# Reading a minibinder interface on ATP synthase subunit delta

The target is ATP synthase F1 subunit delta from an unclassified Roseburia, possibly just one domain: MTQTAINYAKALHELNISRESMRTVEEIIKTVPTVSEVLEAPIISKEEKRRVTDRIFPEETRSFIKLLCDYDRADQLLNICEAYEIEYRRIHHILKAEIYSAKPLGDEKKQEIEKFLQEKYPDMTCQLSYEIEKKLMGGTLIKAGNMEYDNSYEGRLHQLELKLTGR

The starting minibinder has 63 residues: MSWRELFPKVLEKLKKALKKGKPDIEYVYELIERLAKDDNISPEFAEDLFDVLKIIIKYLKSQ

In silico complex, binder last:
Amino acid sequence: MTQTAINYAKALHELNISRESMRTVEEIIKTVPTVSEVLEAPIISKEEKRRVTDRIFPEETRSFIKLLCDYDRADQLLNICEAYEIEYRRIHHILKAEIYSAKPLGDEKKQEIEKFLQEKYPDMTCQLSYEIEKKLMGGTLIKAGNMEYDNSYEGRLHQLELKLTGR
Amino acid sequence: MSWRELFPKVLEKLKKALKKGKPDIEYVYELIERLAKDDNISPEFAEDLFDVLKIIIKYLKSQ
């Protein structure tokens, strides 16, 4: 992530551009990368880029995206969307937590994880996502902020290995 | 059907048609007419899609 993208993201927050609008922009350019290519392409005039922008993107984002096109910075648009989300979570004290398991977790296990995270991060609002990762074989791996909490079968096997070798 | 669901499919068909040397603008008209008939897309959405696809065709032909 570049400092340029972070600065644009902060400006978007100062302009009160909504999270929903920025998520829509991100979804469009991820789903249809040809749109980004058009906005970046020198063969496409700035007027044509403005017309594409007016048809595709949410109204409140159009002036910003046109500004990027005018200054030949449309290549930063995805980075800016990602930086906007990071800044949004920082401003609103939101912790994004990703929970990986080999099989879908039951409600009791999900409640245990929620309680664990609430105890670890009492001043944060946790946004949890549950993902399947077959490589874990069992247990859970929780990624929250810059921390990992590894209670996977692979991690438990490693701890047992350390005990058996005198560690 | 929203344009988010529709646009990737339309774009894929357009790219394939261009590789086969098909006319770009007439094919787009035909495709949009079928979508309007089959998928209850609004006249405004169809007009927006047409405007955007004209520009995308220009880009794709330049590649």
């Amino acid at each position: 992530m570049t400092q340029t993208a972070i600065n644009y993201a902060k400006a978007l927050h100062e302009l009160n551009i909504s999270r929903e609008s920025m998520r829509t922009v991100e979804e469009i350019i991820k789903t249809v990368p040809t749109v980004s290519e058009v906005l970046e392409a020198p063969i496409i005039s700035k007027e044509e880029k403005r017309r594409v922008t007016d048809r595709i993107f949410p109204e409140e984002t159009r002036s910003f995206i046109k500004l990027l096109c005018d200054y030949d910075r449309a290549d930063q648009l995805l980075n800016i969307c990602e930086a906007y989300e990071i800044e949004y979570r920082r401003i609103h004290h939101i912790l994004k937590a990703e929970i990986y398991s080999a099989k879908p977790l039951g409600d009791e296990k999900k409640q245990e994880i929620e309680k664990f995270l609430q105890e670890k991060y009492p001043d944060m609002t946790c946004q949890l996502s549950y993902e399947i990762e077959k490589k874990l074989m069992g247990g859970t791996l929780i990624k929250a902020g810059n921390m990992e909490y590894d209670n996977s079968y692979e991690g438990r096997l490693h701890q047992l290995e350390l005990k058996l070798t005198g560690r | 059907m929203s344009w988010r669901e529709l646009f990737p499919k339309v774009l894929e068909k357009l790219k394939k048609a261009l590789k086969k040397g098909k006319p770009d603008i007439e094919y787009v008209y035909e495709l949009i007419e079928r979508l309007a008939k089959d998928d209850n897309i609004s006249p405004e959405f169809a007009e927006d899609l047409f405007d955007v696809l004209k520009i995308i065709i220009k880009y794709l032909k330049s590649q």

The target site is mostly helical, with nonpolar residues such as Ile28, Val38, Ile44, Val52 and Ile56 alongside charged Glu27, Glu37, Glu48 and Arg55. The binder meets it with helices 1 and 3. All structures and outcomes here are computed, so they are plausible predictions that remain untested. Every swap is made in the binder, and each variant is compared with the template, the best design so far.

## Beside target Arg55 and Glu27

How does D48L change binding?

Prediction: It erodes binding severely. Binder Asp48, in helix 3, forms a salt bridge with target Arg55, whereas the leucine variant cannot be placed reliably. A bulky, greasy side chain may be a poor neighbour for that charged arginine.

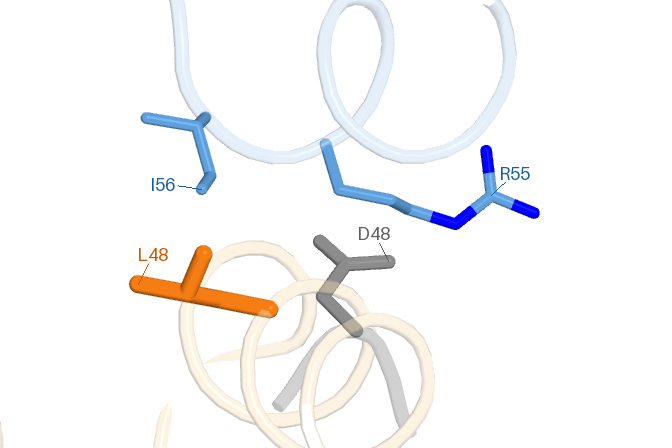
D48L overlaid on the template's pose near target Arg55 and Ile56, with the old side chain gray, the new one orange and target residues blue. Throughout, dashed lines are the polar contacts of just the one model drawn; some don't hold up in repeat predictions, and the text doesn't count them.

What is the net effect of R4I + D48N?

Prediction: A net gain in binding. In helix 1, Arg4 trades its salt bridge with target Glu27 for isoleucine packing against target Glu27, Ile28 and Thr31. Asn48 also surrenders a salt bridge but stays against target Arg55, where binder Asp51 now packs too. Binder Phe7 loses target Val35. Broader nonpolar contact may outweigh the lost charge pairs, though neither swap is tested alone. This variant becomes the template.

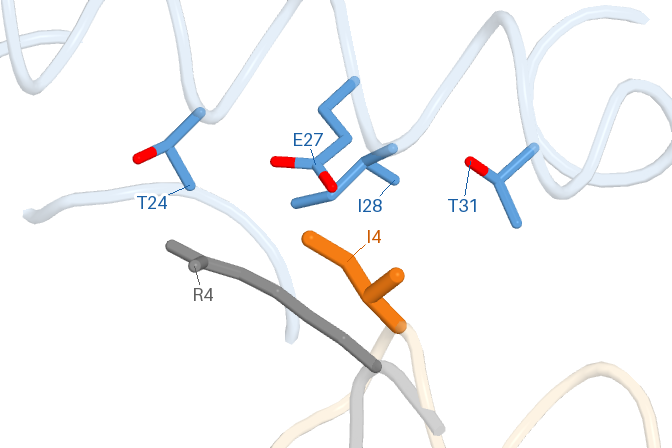
R4I beside target Thr24, Glu27, Ile28 and Thr31.

Does I4V + N48R improve complementarity?

Prediction: No, binding worsens greatly, and no dependable pose emerges. Valine shortens the side chain lying against target Ile28, while arginine brings a positive charge up to target Arg55. Repulsion is a plausible cause, but this pair alone cannot establish it.

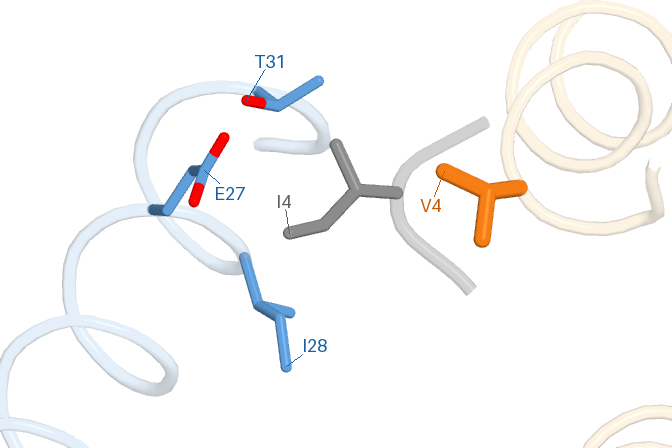
I4V overlaid on the template's pose near target Glu27, Ile28 and Thr31.

What does N48G do to binding?

Prediction: It leaves binding about as it is. Glycine only grazes target Arg55, and binder Asp51 stops packing there, so the asparagine's contact seems dispensable. The template keeps Asn48.

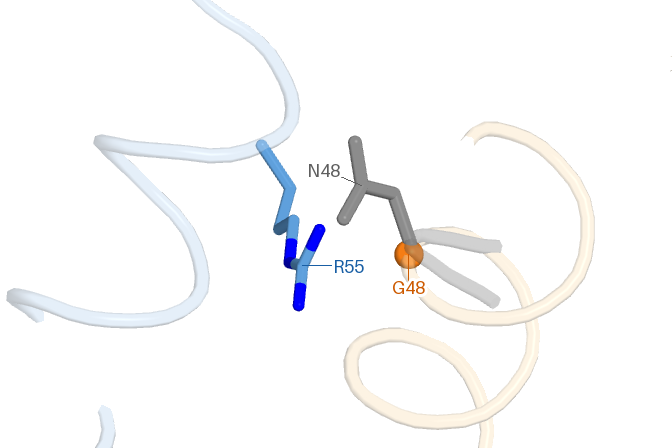
N48G beside target Arg55.

On balance, what comes of I4V alone?

Prediction: No real net effect. Valine reaches the same target residues as isoleucine, Glu27, Ile28 and Thr31, so either branched side chain appears adequate. This points to N48R as the damaging half of the earlier pair. Ile4 stays.

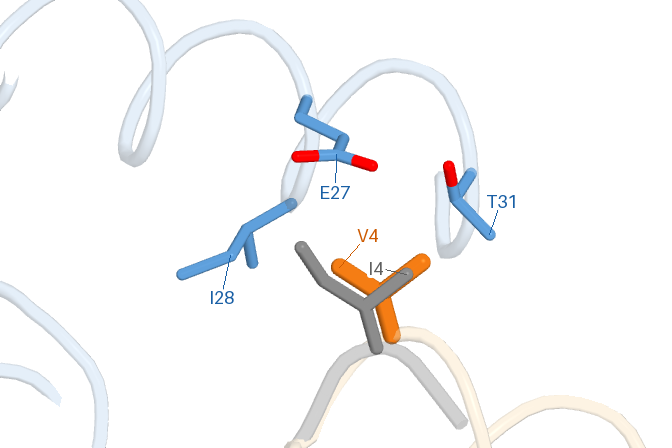
I4V beside target Glu27, Ile28 and Thr31.

## Across helices 1 and 3

Does I4F + F7L + L11G + V52P make a better fit?

Prediction: No, binding worsens sharply, and the model finds no trustworthy arrangement. In the template, Ile4, Phe7 and Leu11 line helix 1 against target Ile28, Val32 and Thr34, while binder Val52 meets target Arg55 and Ile56. Glycine and proline both destabilize helices, so the binder's shape may suffer along with its packing.

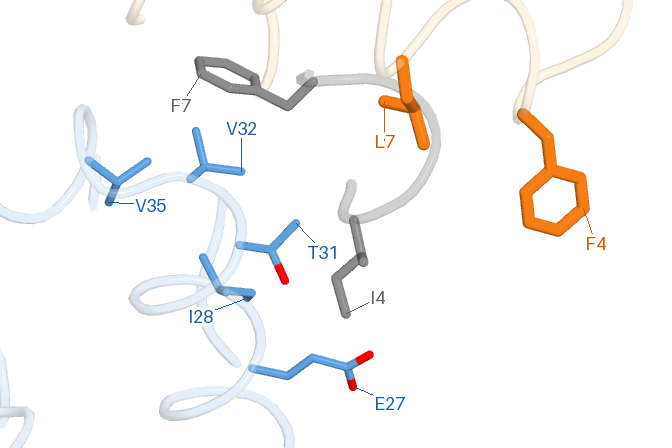
I4F and F7L overlaid on the template's pose near target Glu27, Ile28, Thr31, Val32 and Val35.

How does binding respond to P8I + D51P?

Prediction: It weakens. Position 8 shifts from target Val32 to Thr31, and Pro51 touches target Arg55 without the aspartate's salt bridge. Binder Trp3 loses its packing and backbone hydrogen bond with target Arg55 but gains Ile28. Binder Phe7 regains target Val35, and binder Lys15 hydrogen-bonds to target Thr34. A proline within helix 3 may cost more than these additions repay.

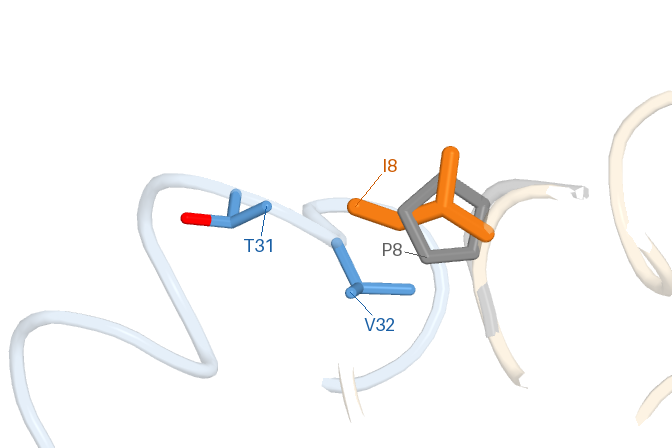
P8I beside target Thr31 and Val32.

What is the net result of N48D + Y59K?

Prediction: A large loss in binding, with no credible pose. Asp48 merely restores the starting residue, which casts suspicion on Lys59. Binder Tyr59 lies against target Thr34, Glu37, Val38, Ala41 and Ile44 and hydrogen-bonds to Glu37. A flexible lysine probably cannot replace that broad ring.

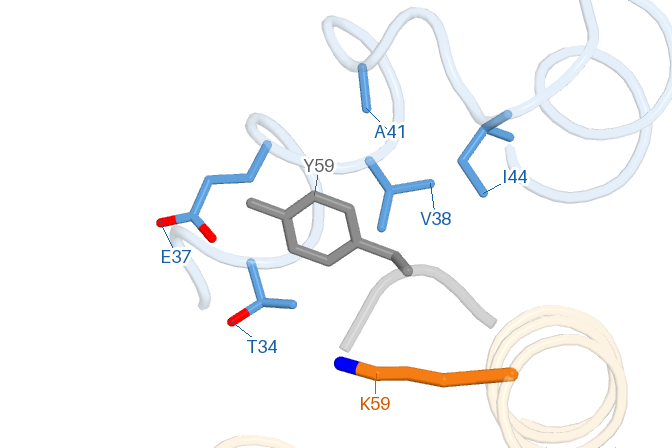
Y59K overlaid on the template's pose near target Thr34, Glu37, Val38, Ala41 and Ile44.

## The surface around target Ile44 and Val52

Does I55M improve complementarity?

Prediction: No, binding worsens dramatically. Binder Ile55 nestles against target Ile44, Glu48 and Val52, and with methionine the complex has no reliable pose. Both side chains are nonpolar, so this spot seems to demand isoleucine's particular branched shape.

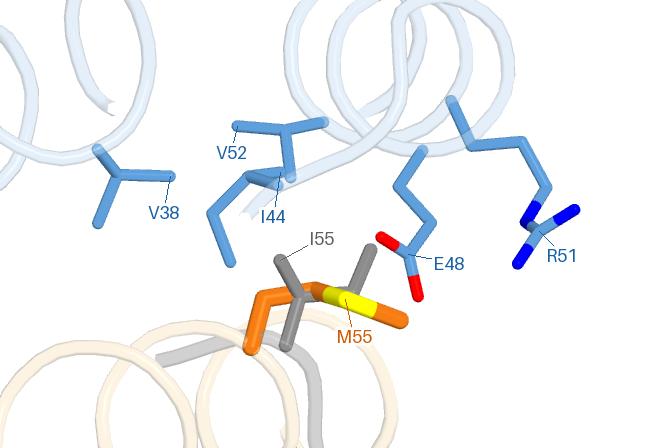
I55M beside target Val38, Ile44, Glu48, Arg51 and Val52.

How does L11V + N48E + I56V + K58M alter binding?

Prediction: It erodes binding badly, leaving the placement uncertain. Methionine cannot make the salt bridge from binder Lys58 to target Glu48. The valines shorten binder Leu11 and Ile56, both near target Thr34, and glutamate lengthens the side chain facing target Arg55. Any of these could contribute.

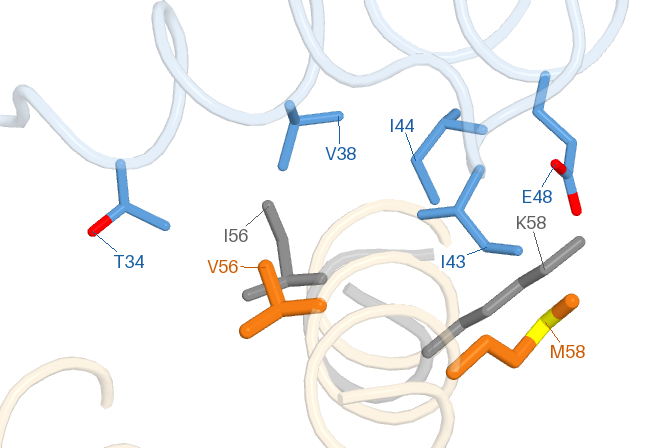
K58M and I56V overlaid on the template's pose near target Thr34, Val38, Ile43, Ile44 and Glu48.

Where does I4N + L11T + V52W + K58N leave binding overall?

Prediction: At a heavy net loss, without a convincing pose. Polar residues replace binder Ile4 and Leu11, which pack against target Ile28 and Thr34 respectively. Tryptophan may crowd target Arg55 and Ile56, and Asn58 lacks the charge to pair with target Glu48. The blame cannot be divided.

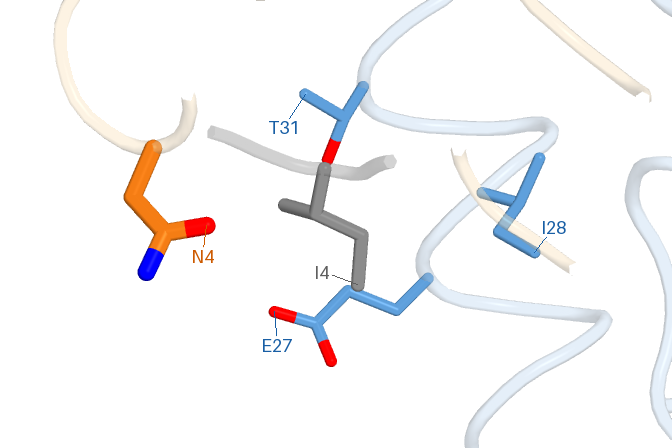
I4N overlaid on the template's pose near target Glu27, Ile28 and Thr31.

Is the fit improved by N48Y + I55A?

Prediction: No, binding is much worse, and the variant cannot be positioned with confidence. Alanine probably leaves a gap against target Ile44 and Val52, while tyrosine adds bulk beside target Arg55. This fits the sensitivity of binder position 55 without isolating it.

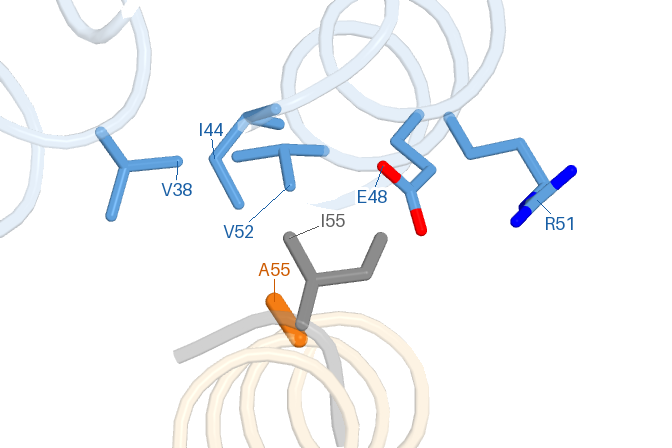
I55A overlaid on the template's pose near target Val38, Ile44, Glu48, Arg51 and Val52.

What happens to binding with W3D + D51K + I55Y + Y59R?

Prediction: It falls steeply, and no clear pose remains. Aspartate removes the Trp3 ring from target Arg55 and Ile56, and Lys51 turns attraction to target Arg55 into likely repulsion. Binder Ile55 and Tyr59, which both cover target Ile44, are replaced too, so no single cause stands out.

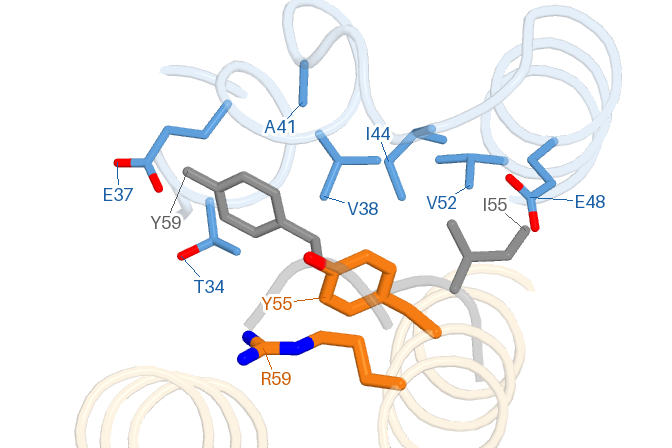
Y59R and I55Y overlaid on the template's pose near target Thr34, Glu37, Val38, Ala41, Ile44, Glu48 and Val52.

## Target Thr31, Arg55 and their surroundings

What is the net effect of P8K?

Prediction: A net gain in binding. Lys8 rests against target Thr31, whereas proline touched Val32. Binder Trp3 leaves target Arg55 for Ile28, binder Phe7 picks up target Val35, and binder Lys15 hydrogen-bonds to target Thr34. Removing proline may let helix 1 settle more favorably. The same rearrangement accompanies P8I + D51P, suggesting that Pro51 is the liability there, although lysine may also suit position 8 better than isoleucine. This variant is the new template.

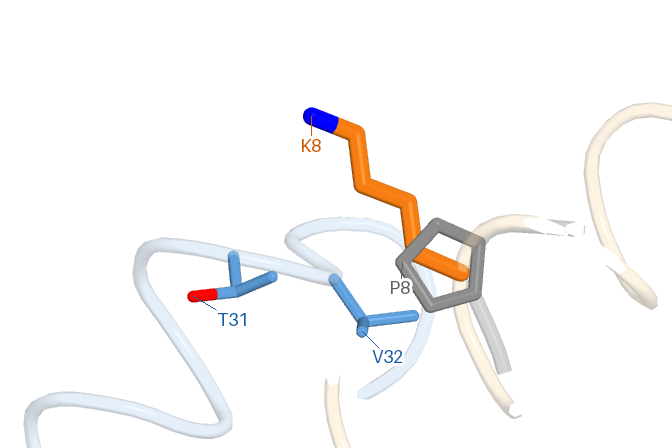
P8K beside target Thr31 and Val32.

Does M1P + E5Q + P23A + D51E improve complementarity?

Prediction: Yes, binding improves. Glu51 packs against target Arg55 in place of the aspartate's salt bridge, and binder Asn48 gains a hydrogen bond to that arginine. Pro1 and Gln5 newly brush target Glu27 and Thr31 respectively, while position 23, in a loop, remains out of contact. These modest changes do not reveal which swap matters. All four pass into the template.

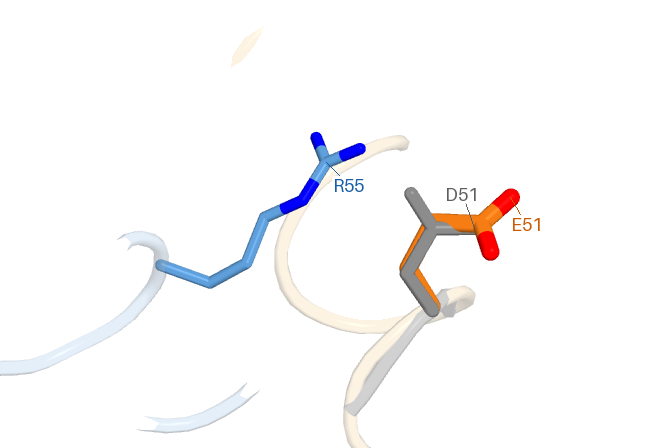
D51E beside target Arg55.

How does E47D + N48Q + I55V + Y59R change binding?

Prediction: It erodes binding severely, with no secure placement. Binder Glu47 only skims target Arg55, while Asn48 hydrogen-bonds to it. The likelier trouble lies against target Ile44, where valine trims binder Ile55 and arginine removes the Tyr59 ring, though that remains an inference.

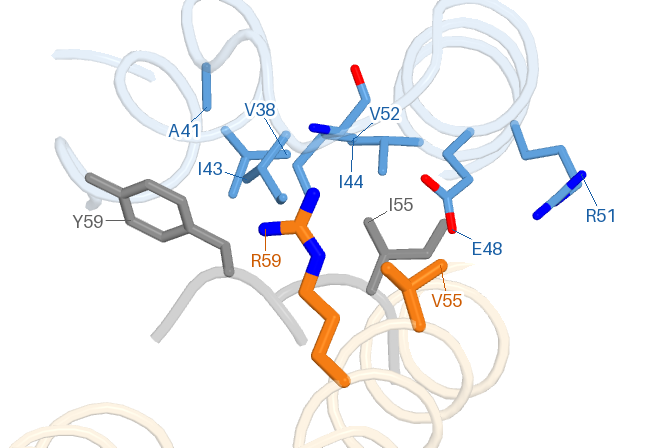
Y59R and I55V overlaid on the template's pose near target Val38, Ala41, Ile43, Ile44, Glu48, Arg51 and Val52.

On balance, what does W3L + I32V + D39H + E51D do?

Prediction: It has essentially no net effect. Leu3 loses the tryptophan's contact with target Ile28 and Ile56, and binder Asn48 loses its hydrogen bond, but Asp51 forms salt bridges with target Arg51 and Arg55. These changes may offset each other. Binder positions 32 and 39, in helix 2, make no lasting target contact. The template is retained.

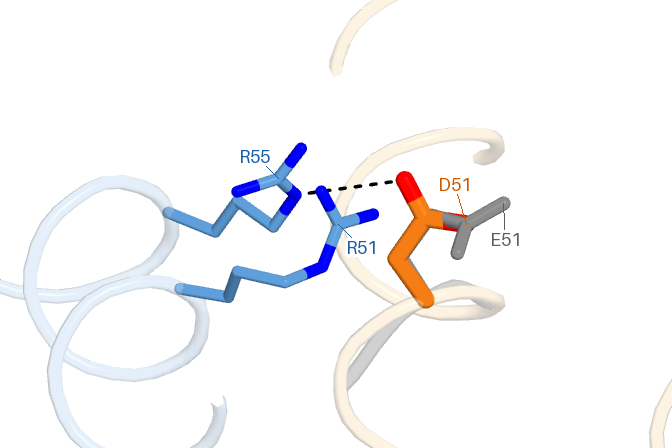
E51D beside target Arg51 and Arg55.

Does D39N + S42T give a better fit?

Prediction: No, binding is about unchanged. Position 39 in helix 2 and position 42 in a loop lack steady target contact before and after, which probably explains why these mild swaps matter little. Neither is kept.

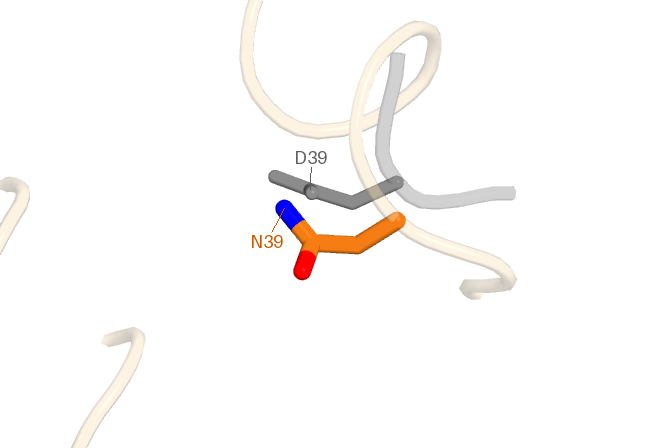
D39N, with no target residue close enough to be drawn.

## What this target wants

The best design carries M1P + R4I + E5Q + P8K + P23A + D48N + D51E. It has a confidently modelled interface and is predicted to bind far better than the starting design.

Its sequence is: PSWIQLFKKVLEKLKKALKKGKADIEYVYELIERLAKDDNISPEFAENLFEVLKIIIKYLKSQ

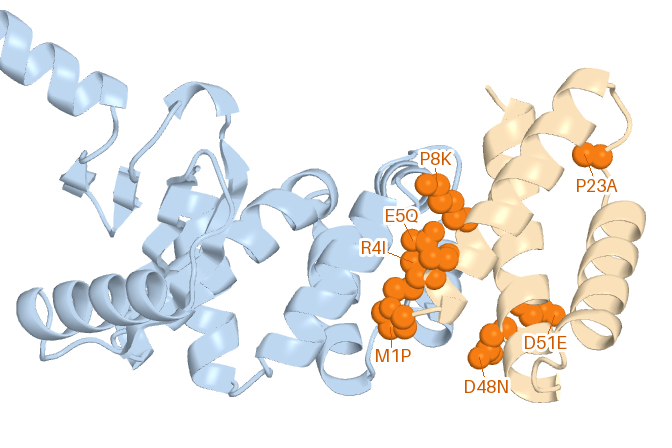
The whole final complex, with the target pale blue, the binder pale orange and side chains that differ from the start as orange spheres.

On helix 3, the predictions favor isoleucine at binder position 55 against target Ile44 and Val52, where even methionine is poorly tolerated. They also support keeping Tyr59 across target Glu37 and Val38, a compact Val52 against target Ile56, and Lys58 paired with target Glu48, though these are only changed in combinations.

On helix 1, they favor isoleucine or valine at position 4 against target Ile28, and lysine over proline at position 8. Binder Phe7 and Leu11 supply further packing, while Trp3 appears replaceable in at least one setting.

Beside target Arg55, the predictions favor a small residue such as asparagine at binder position 48 and an acidic one at 51, with no strict need for a salt bridge. They argue against leucine at 48, positive charges facing that arginine, prolines within the binding helices, and reshaping the side chains that cover target Ile44.